The target was a bacterial sugar phosphate isomerase/epimerase, with this sequence: MATLPHPPAFGAHIFLWVERWRDDDAPRLLDRARGLGLSALEIAVGDDMTIDAPALRRRAEEAGVEIVLSPGGAWPADCDISADDPAHREKGVAWHARWIRAAGECGAVAYTGAIYGHPGTVLRRRPPADELPRTAENLRRLAGEAARAGLVLALEPMSRFRTHLVNTPEQAMRLIGMADHPALRVLFDTYHMMTEVRDFAAAARTLAPRLWGLHASESDRGVPGGGLVPWDALFRALAGAGMPPYVILECYNTALGNFALRRGLFRDLCPDGDDFVRHGLEFLRRHITGAGRQKSGSSPTSGGRKRLLRKLKRQ

The starting design was a 67-residue minibinder: MSAKAKEFLFLVDYAVGAWDRGQITDYFYDVAGYAHDLYLELKPVTTNPKVLKNFEKLEELIKKIAA

Here is the predicted structure of the unmutated complex.
Amino acid sequence: MATLPHPPAFGAHIFLWVERWRDDDAPRLLDRARGLGLSALEIAVGDDMTIDAPALRRRAEEAGVEIVLSPGGAWPADCDISADDPAHREKGVAWHARWIRAAGECGAVAYTGAIYGHPGTVLRRRPPADELPRTAENLRRLAGEAARAGLVLALEPMSRFRTHLVNTPEQAMRLIGMADHPALRVLFDTYHMMTEVRDFAAAARTLAPRLWGLHASESDRGVPGGGLVPWDALFRALAGAGMPPYVILECYNTALGNFALRRGLFRDLCPDGDDFVRHGLEFLRRHITGAGRQKSGSSPTSGGRKRLLRKLKRQ
Amino acid sequence: MSAKAKEFLFLVDYAVGAWDRGQITDYFYDVAGYAHDLYLELKPVTTNPKVLKNFEKLEELIKKIAA
């Protein structure tokens, strides 16, 4: 997608506060996100939970918060669209299609994640010749589902420790090219890319034609700023090549116990989700956008119609 | 079909769907604007019936937005 004329929507992942979405949490978490200056919330889905999609849609609209869904709860390992076993590939397609439909019903703008595979499954063998082609075909099927549901499907390259399949920007763009579907986009995770690229500015330029969003975390997965992520080089490259429409803070609240430990949070990187957001947004806003636009533009519907109509008049 | 035409078809269907479901966000307006940029590029050279149909869909959507 071409360069957008306004700053990104800022969001956060629910793992800053809760391990699992519950519909009873919707008023509290949506109001919290809005009160912190967020305009998007990313909700992890899986077999360990359900969503009352009409209720979530209504509450999100009332709060002025956009919804993103991503697989991050109980995601069965045999639901892997890239698997060697074709039965596992078909289970994976069906599993993701179900959640894509739920995303559409709750008014989500995207379904995101390592959808091409199953994060945590790392196959340490010579790749079969058909691994990428069969994965691309299944991504094309899911992109069709996403398009019918009014969503983009944003693929997240991950570190070599989480997947063997898509680690680099170039691999992501190759797989998207093979699938050849316009609903396919990319989510750039600044933490995962620390081990996969040498140049974040070049990575950003490579992804720009399909870049939907960032997962913004520091090099240790903590609050953005003061670490090894080259934020200035990254955002300067994006300013030239196209800023993505979404920037989403991600970490795991240490109060989640074993859930956070299973994700490698052996240090207390997020003792308080609200503070993580406050400090993260302060840093990101300073480095991405001018002060005036950031402070006024937190609502998903704020100013967009006026900008569009003004653009159309000039044409 | 060209890559721009495929992108255009998706962006229009996305935006029309979002409008019909009441999912009117800043992202929606940005998508509609980009779809219109592609419309201007494609309109002088397009004969594909699917693309022509989506020209009509986008024009109708823009009228609804402006109303």
């Amino acid at each position: 997608m071409a360069t957008l004329p306004h700053p990104p929507a800022f969001g956060a992942h629910i793992f800053l506060w809760v391990e699992r979405w519950r519909d009873d949490d919707a008023p509290r978490l949506l109001d919290r996100a809005r009160g912190l200056g967020l305009s998007a919330l990313e909700i992890a889905v899986g077999d360990d939970m359900t969503i009352d999609a009409p209720a979530l849609r209504r509450r999100a609209e009332e709060a002025g918060v956009e919804i993103v869904l991503s697989p991050g709860g109980a995601w069965p390992a045999d639901c892997d669209i890239s698997a060697d076993d074709p039965a596992h590939r078909e289970k994976g397609v069906a599993w993701h299609a179900r959640w894509i439909r739920a995303a559409g019903e709750c008014g989500a703008v995207a379904y995101t994640g390592a959808i091409y595979g199953h994060p945590g499954t790392v196959l340490r063998r010579r790749p079969p010749a058909d691994e990428l082609p069969r994965t691309a075909e299944n991504l094309r099927r899911l992109a069709g589902e996403a398009a019918r549901a009014g969503l983009v499907l944003a693929l997240e390259p991950m570190s070599r420790f989480r997947t063997h399949l898509v680690n680099t920007p170039e691999q992501a763009m190759r797989l998207i090219g093979m699938a050849d579907h316009p609903a396919l986009r990319v989510l750039f995770d600044t933490y995962h890319m620390m081990t996969e690229v040498r140049d974040f500015a070049a990575a950003a330029r490579t992804l720009a034609p399909r870049l939907w969003g960032l997962h913004a975390s520091e090099s240790d997965r903590g609050v953005p700023g003061g670490g090894l992520v080259p934020w200035d080089a990254l955002f300067r490259a994006l300013a030239g090549a196209g800023m993505p429409p979404y920037v989403i803070l991600e970490c795991y609240n240490t109060a989640l116990g074993n859930f956070a430990l299973r994700r490698g949070l052996f240090r207390d990187l997020c003792p308080d989700g609200d503070d993580f957001v406050r400090h993260g947004l302060e840093f990101l806003r300073r480095h991405i956008t001018g002060a005036g636009r950031q402070k006024s533009g937190s609502s998903p519907t704020s100013g967009g119609r006026k900008r569009l109509l003004r653009k159309l008049k000039r044409q | 079909m060209s890559a721009k035409a495929k992108e255009f078809l998706f962006l229009v269907d996305y935006a029309v769907g979002a409008w019909d479901r009441g999912q009117i966000t800043d992202y929606f307006y940005d998508v509609a604007g980009y779809a219109h940029d592609l419309y201007l590029e494609l309109k002088p050279v397009t004969t594909n019936p699917k693309v022509l149909k989506n020209f009509e869909k986008l024009e109708e959507l823009i009228k609804k937005i402006a109303a």

All structures and binding outcomes here were computed by a model, and none was measured.

The first candidate carried L11->R and R21->Y in the binder's first helix. The modelled interaction stayed about the same. Neither design could be placed reliably on the target, so there were no contacts to compare, and the starting design remained the template, the best design so far.

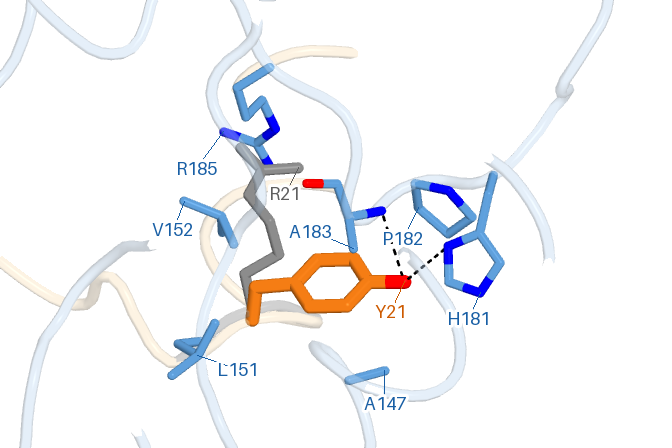
R21->Y near target V152, P182 and R185, with the old side chain gray, the new one orange and target residues blue. Only one of the repeated predictions is pictured each time, with dashes for its possible hydrogen bonds; the text counts only contacts that most of the models share.

Next came H36->N in the second helix, which left the modelled interaction essentially unchanged. With the smaller amide in place of histidine, the binder still had no well-defined position, and the mutation was dropped.

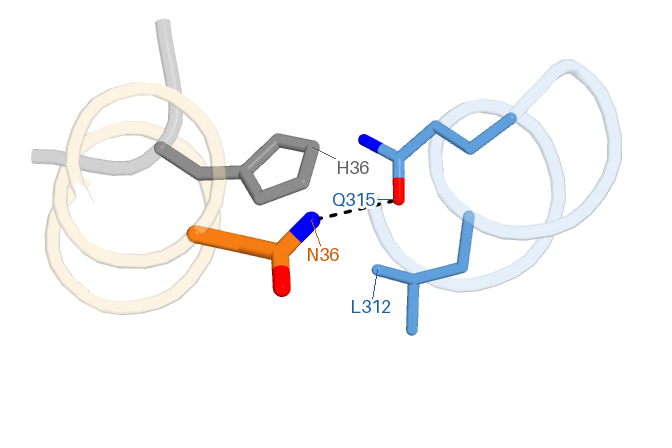
H36->N beside target L312 and Q315.

Another candidate paired Y14->L in the first helix with D30->E in the second. The modelled interaction became far stronger, and this became the template. The binder now had a defined position, with its E30 forming a salt bridge to target R210, though close to the like charge of target D180. Binder L14 made no consistent contact, and this candidate alone could not show which mutation mattered.

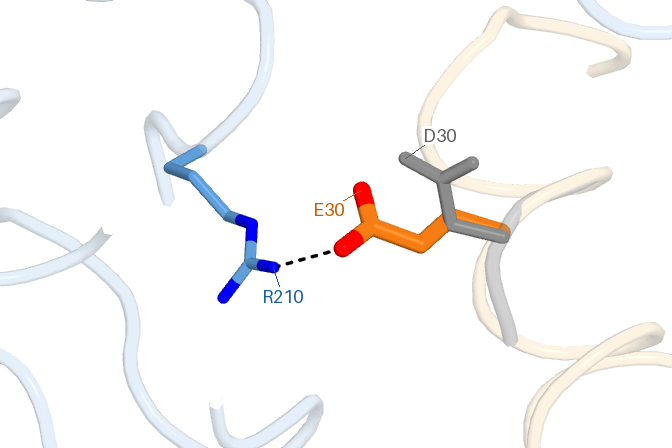
D30->E with target R210, the old binder overlaid on the new pose.

E30->D then restored the shorter acid, and the modelled interaction strengthened again. Binder D30 lay against target L4 and H6, hydrogen-bonding to H6, instead of sitting by R210 and D180. Binder Q23 gained a hydrogen bond to the backbone of target G107, and binder R21 met target R57 despite their like charges, suggesting that the binder had shifted. This new template differed from the start only by Y14->L, so that mutation was enough for the gain so far.

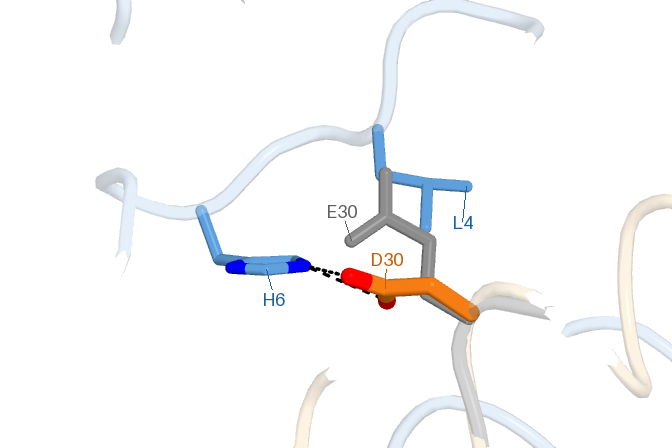
E30->D with target L4 and H6, the old binder overlaid on the new pose.

With E7->I in the first helix and Y27->M in the second, the modelled interaction got much weaker. Binder E7 had formed a salt bridge with target R185, and binder Y27 had rested against target V109, P245 and Y246. Without the charge and the ring, the binder had no reliable placement. Either loss could have been responsible, and neither mutation was kept.

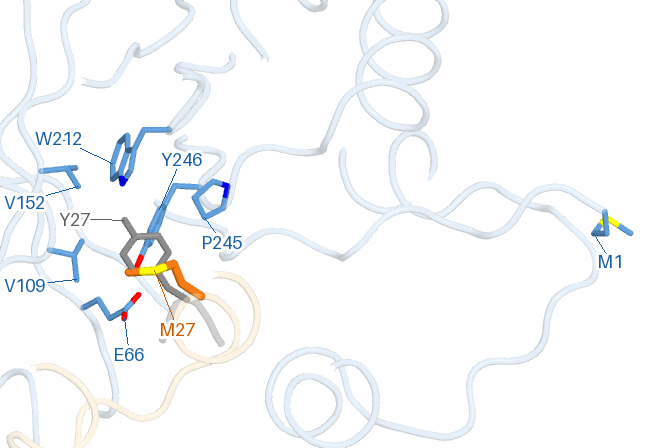
Y27->M among target V109, W212, P245 and Y246.

K6->R, in the first helix, made the modelled interaction far weaker. Arginine preserved lysine's salt bridge to target D180 and added a hydrogen bond to that residue's backbone, so the contacts did not explain the loss. The template stood.

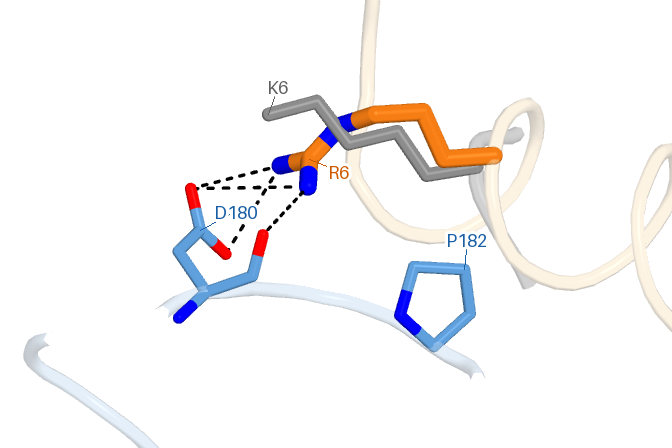
K6->R beside target D180 and P182.

The next candidate combined K6->R with A18->M in the same helix. The modelled interaction got stronger, and both mutations entered the template. Binder R6 still paired with target D180, M18 had no lasting target contact, and binder D26 lost its hydrogen bond to the backbone of target G304. Since K6->R alone had hurt, A18->M made the difference, perhaps through packing within the binder.

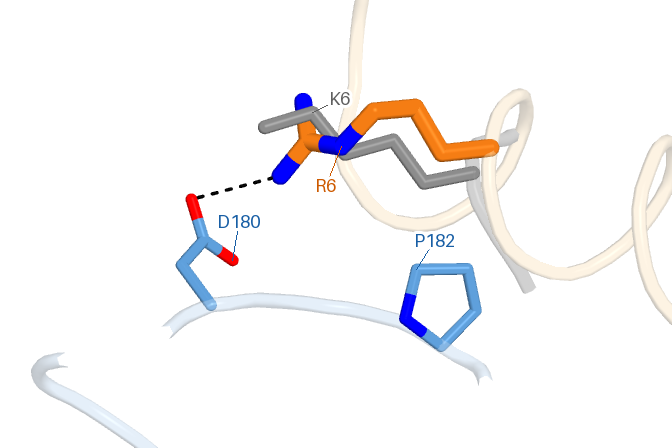
K6->R in the candidate also carrying A18->M, with target D180 and P182.

In the third helix, A66->K weakened the modelled interaction and was set aside. The hydrogen bond to target R305 survived, as it came from the binder's backbone. Elsewhere, binder D26 regained target G304, binder T25 lost its packing against target E66, and the charges of binder R21 and target R57 moved apart. A positive side chain may have been unwelcome beside this arginine-rich target helix.

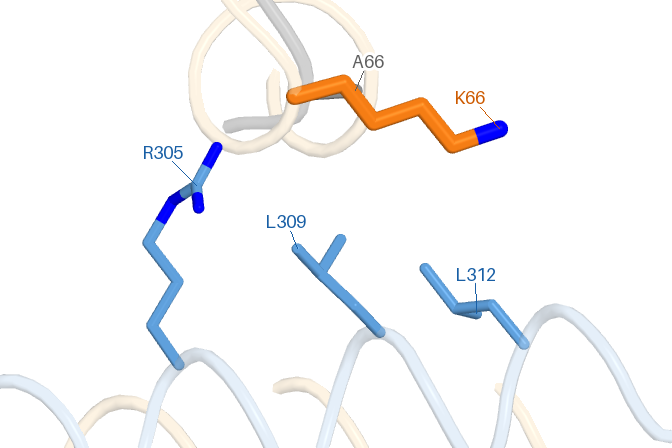
A66->K near target R305, L309 and L312.

L14->Y put the original tyrosine back, and the modelled interaction became much weaker. In the template, binder L14 now nestled against target G150 and L151. Tyrosine kept those contacts, reached target V152 and hydrogen-bonded to the backbone of target V109. Binder D26 and G33 also gained hydrogen bonds, but T25 came away from target E66. The larger ring may have disturbed the overall fit despite its added contacts, and leucine stayed.

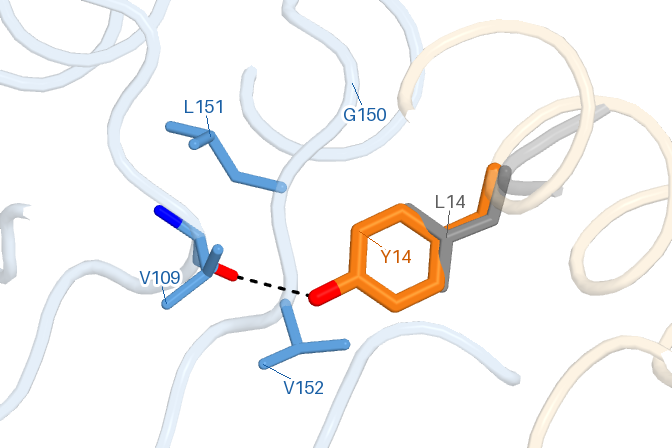
L14->Y with target V109, G150, L151 and V152.

H36->N, tried on the current template, gave a weaker modelled interaction and was not retained. Like histidine, asparagine touched target L312 and hydrogen-bonded to target Q315, so the contacts offered no clear explanation.

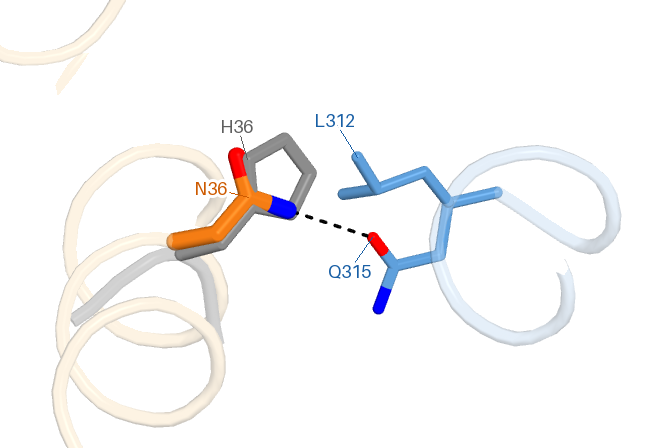
H36->N with target L312 and Q315.

After L14->H, the modelled interaction was far weaker. Histidine leaned on target V152 instead of G150 and L151, and binder E7 lost the salt bridge it made to target R210 in the template. As with tyrosine, a ring bearing polar atoms seemed to suit this nonpolar patch less well than leucine, which was kept.

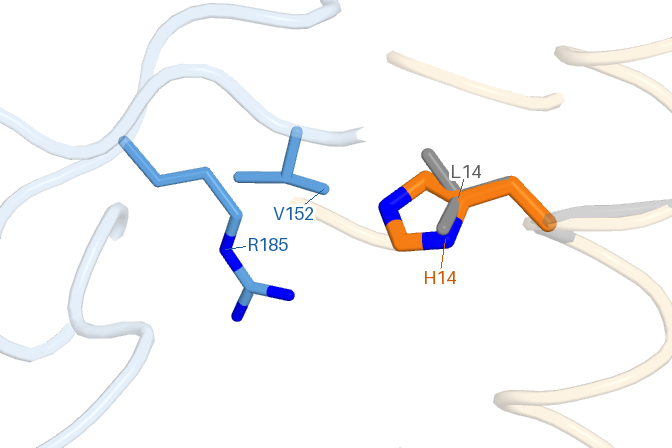
L14->H near target V152 and R185, the old binder overlaid on the new pose.

Combining L14->Y with A66->K weakened the modelled interaction greatly. Both residues made the contacts they had made separately, while binder E7, T25 and D37 lost their links to target R210, E66 and Q315, respectively. Each mutation had hurt alone, and the pair was discarded too.

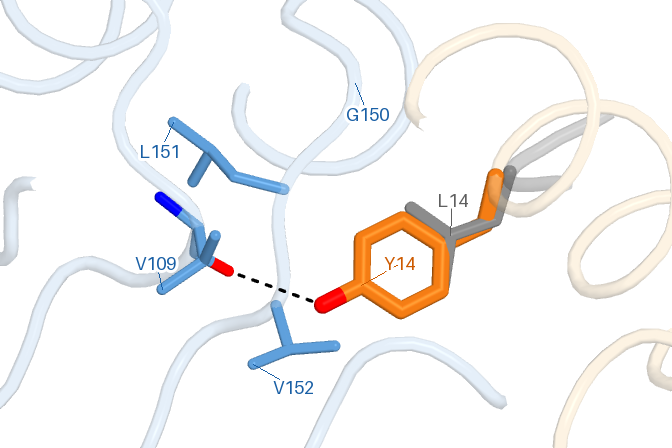
L14->Y in the candidate also carrying A66->K, with target V109, G150, L151 and V152.

F10->R, in the first helix, produced a much weaker modelled interaction. Binder F10 had sat among target A147, V152, P182 and A183, and with arginine the binder could no longer be placed with confidence. That hydrophobic patch probably could not accommodate a charged group, and the template kept its phenylalanine.

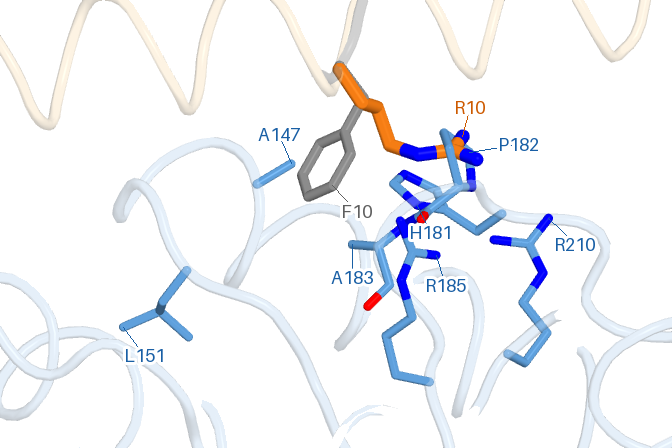
F10->R near target A147, P182 and A183, the candidate overlaid on the template's pose.

A candidate with Y27->W and D30->N changed the second helix. Its modelled interaction was far weaker, and it was dropped. Binder W27 kept target V109, P245 and Y246 and gained a backbone hydrogen bond to target E66, but lost target W212. Neutral N30 only grazed target H6 and R307, where aspartate had made a hydrogen bond and a salt bridge, and binder D26 also lost its bridge to R307. The missing charge was a plausible cause, but could not be separated from the bulkier ring.

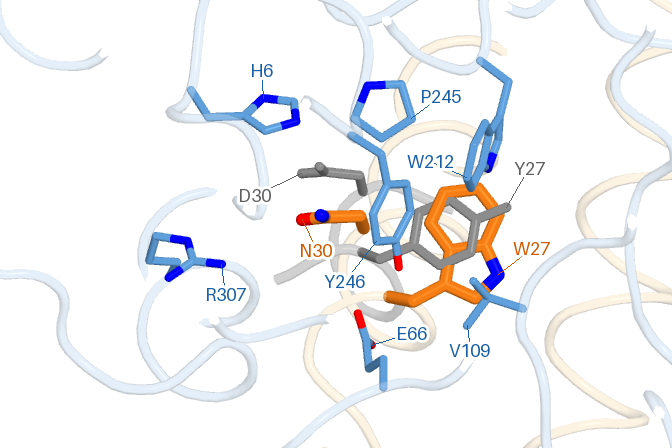
Y27->W and D30->N with target H6, E66, W212, Y246 and R307.

When L14->Y came together with H36->N, the modelled interaction got much weaker. Tyrosine again reached target V109 and V152, and asparagine kept target L312 and Q315, but binder T25 and D37 let go of target E66 and Q315. This agreed with each mutation's separate effect on this template, which stayed in place.

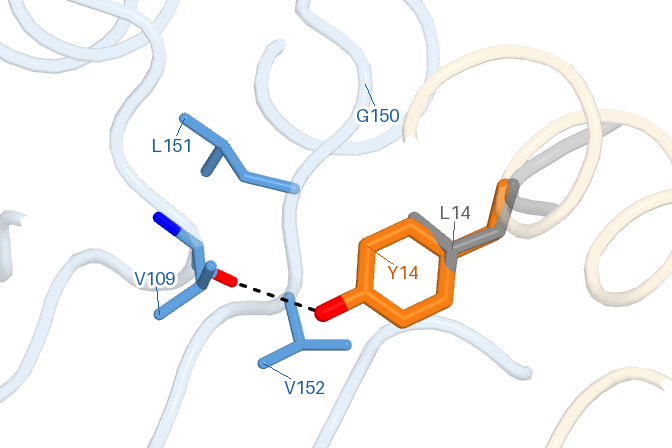
L14->Y in the candidate also carrying H36->N, with target V109, G150, L151 and V152.

E7->N left the modelled interaction far weaker and was rejected. Binder E7 had bridged to target R185 and R210, and with a shorter, neutral amide the binder had no dependable position. Both candidates lacking this glutamate lost their placement, suggesting that it served as an anchor.

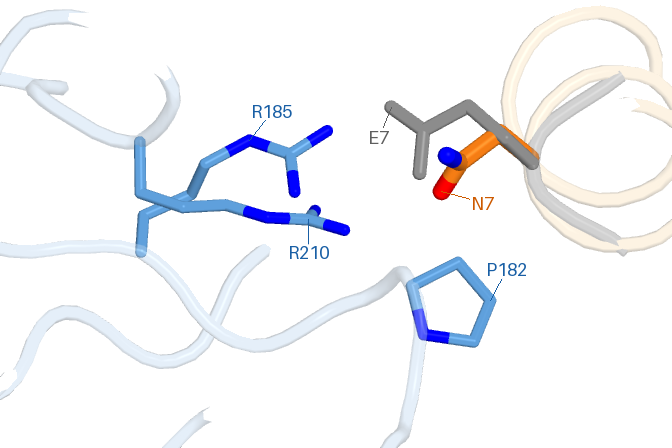
E7->N near target P182, R185 and R210, the candidate overlaid on the template's pose.

L14->Y was then paired with Y34->D in the second helix. The modelled interaction held roughly steady, and the template was retained. Binder Y14 made its familiar contacts, while D34 gave up Y34's packing against target M1 and found no stable partner. Because L14->Y alone had been very costly, Y34->D apparently compensated, though the contacts did not show how.

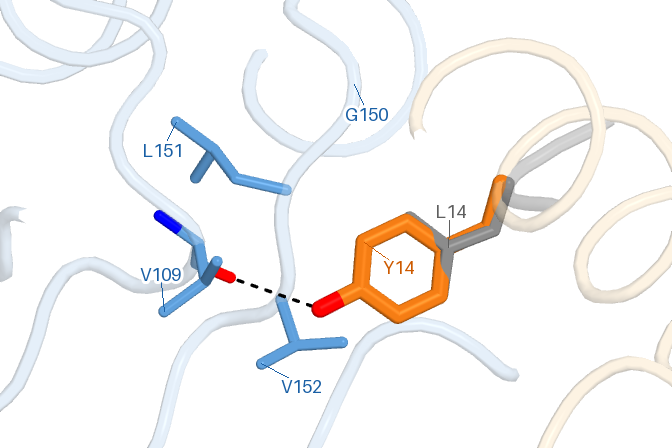
L14->Y in the candidate also carrying Y34->D, with target V109, G150, L151 and V152.

The best design overall carried K6->R, Y14->L and A18->M, and its modelled interaction was far stronger than the starting design's: MSAKAREFLFLVDLAVGMWDRGQITDYFYDVAGYAHDLYLELKPVTTNPKVLKNFEKLEELIKKIAA

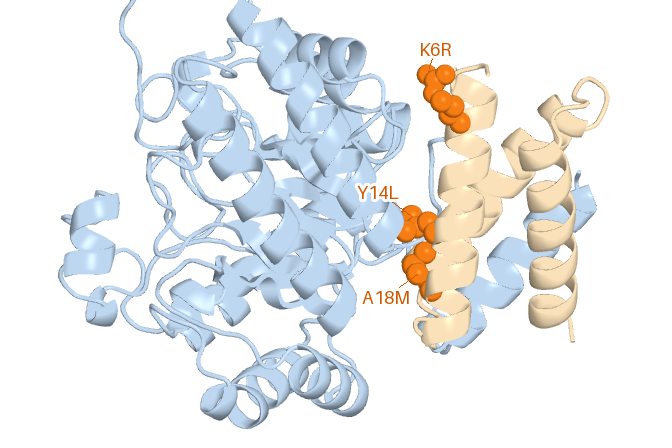
The final complex, with the target pale blue, the binder pale orange and side chains that differ from the start as orange spheres.

On the binder's first helix, the predictions favored glutamate at position 7 for target R185 and R210, phenylalanine at 10 for the hydrophobic patch around target V152 and P182, and leucine at 14 against target G150 and L151. A positive residue at 6 paired with target D180, but arginine was favored only alongside methionine at 18. On the second helix, they favored tyrosine at 27 against target W212 and Y246 and aspartate at 30 by target H6 and R307, although position 27 was never changed alone. Histidine was preferred to asparagine at binder position 36, and alanine to lysine at 66.

The predictions argued against removing the acid at 7, putting arginine at 10, lengthening the acid at 30, or placing tyrosine or histidine at 14 without a compensating change. Above all, they favored acids facing the target's arginines and well-fitting nonpolar side chains on its hydrophobic patches, while extra hydrogen bonds alone did not ensure a stronger modelled interaction.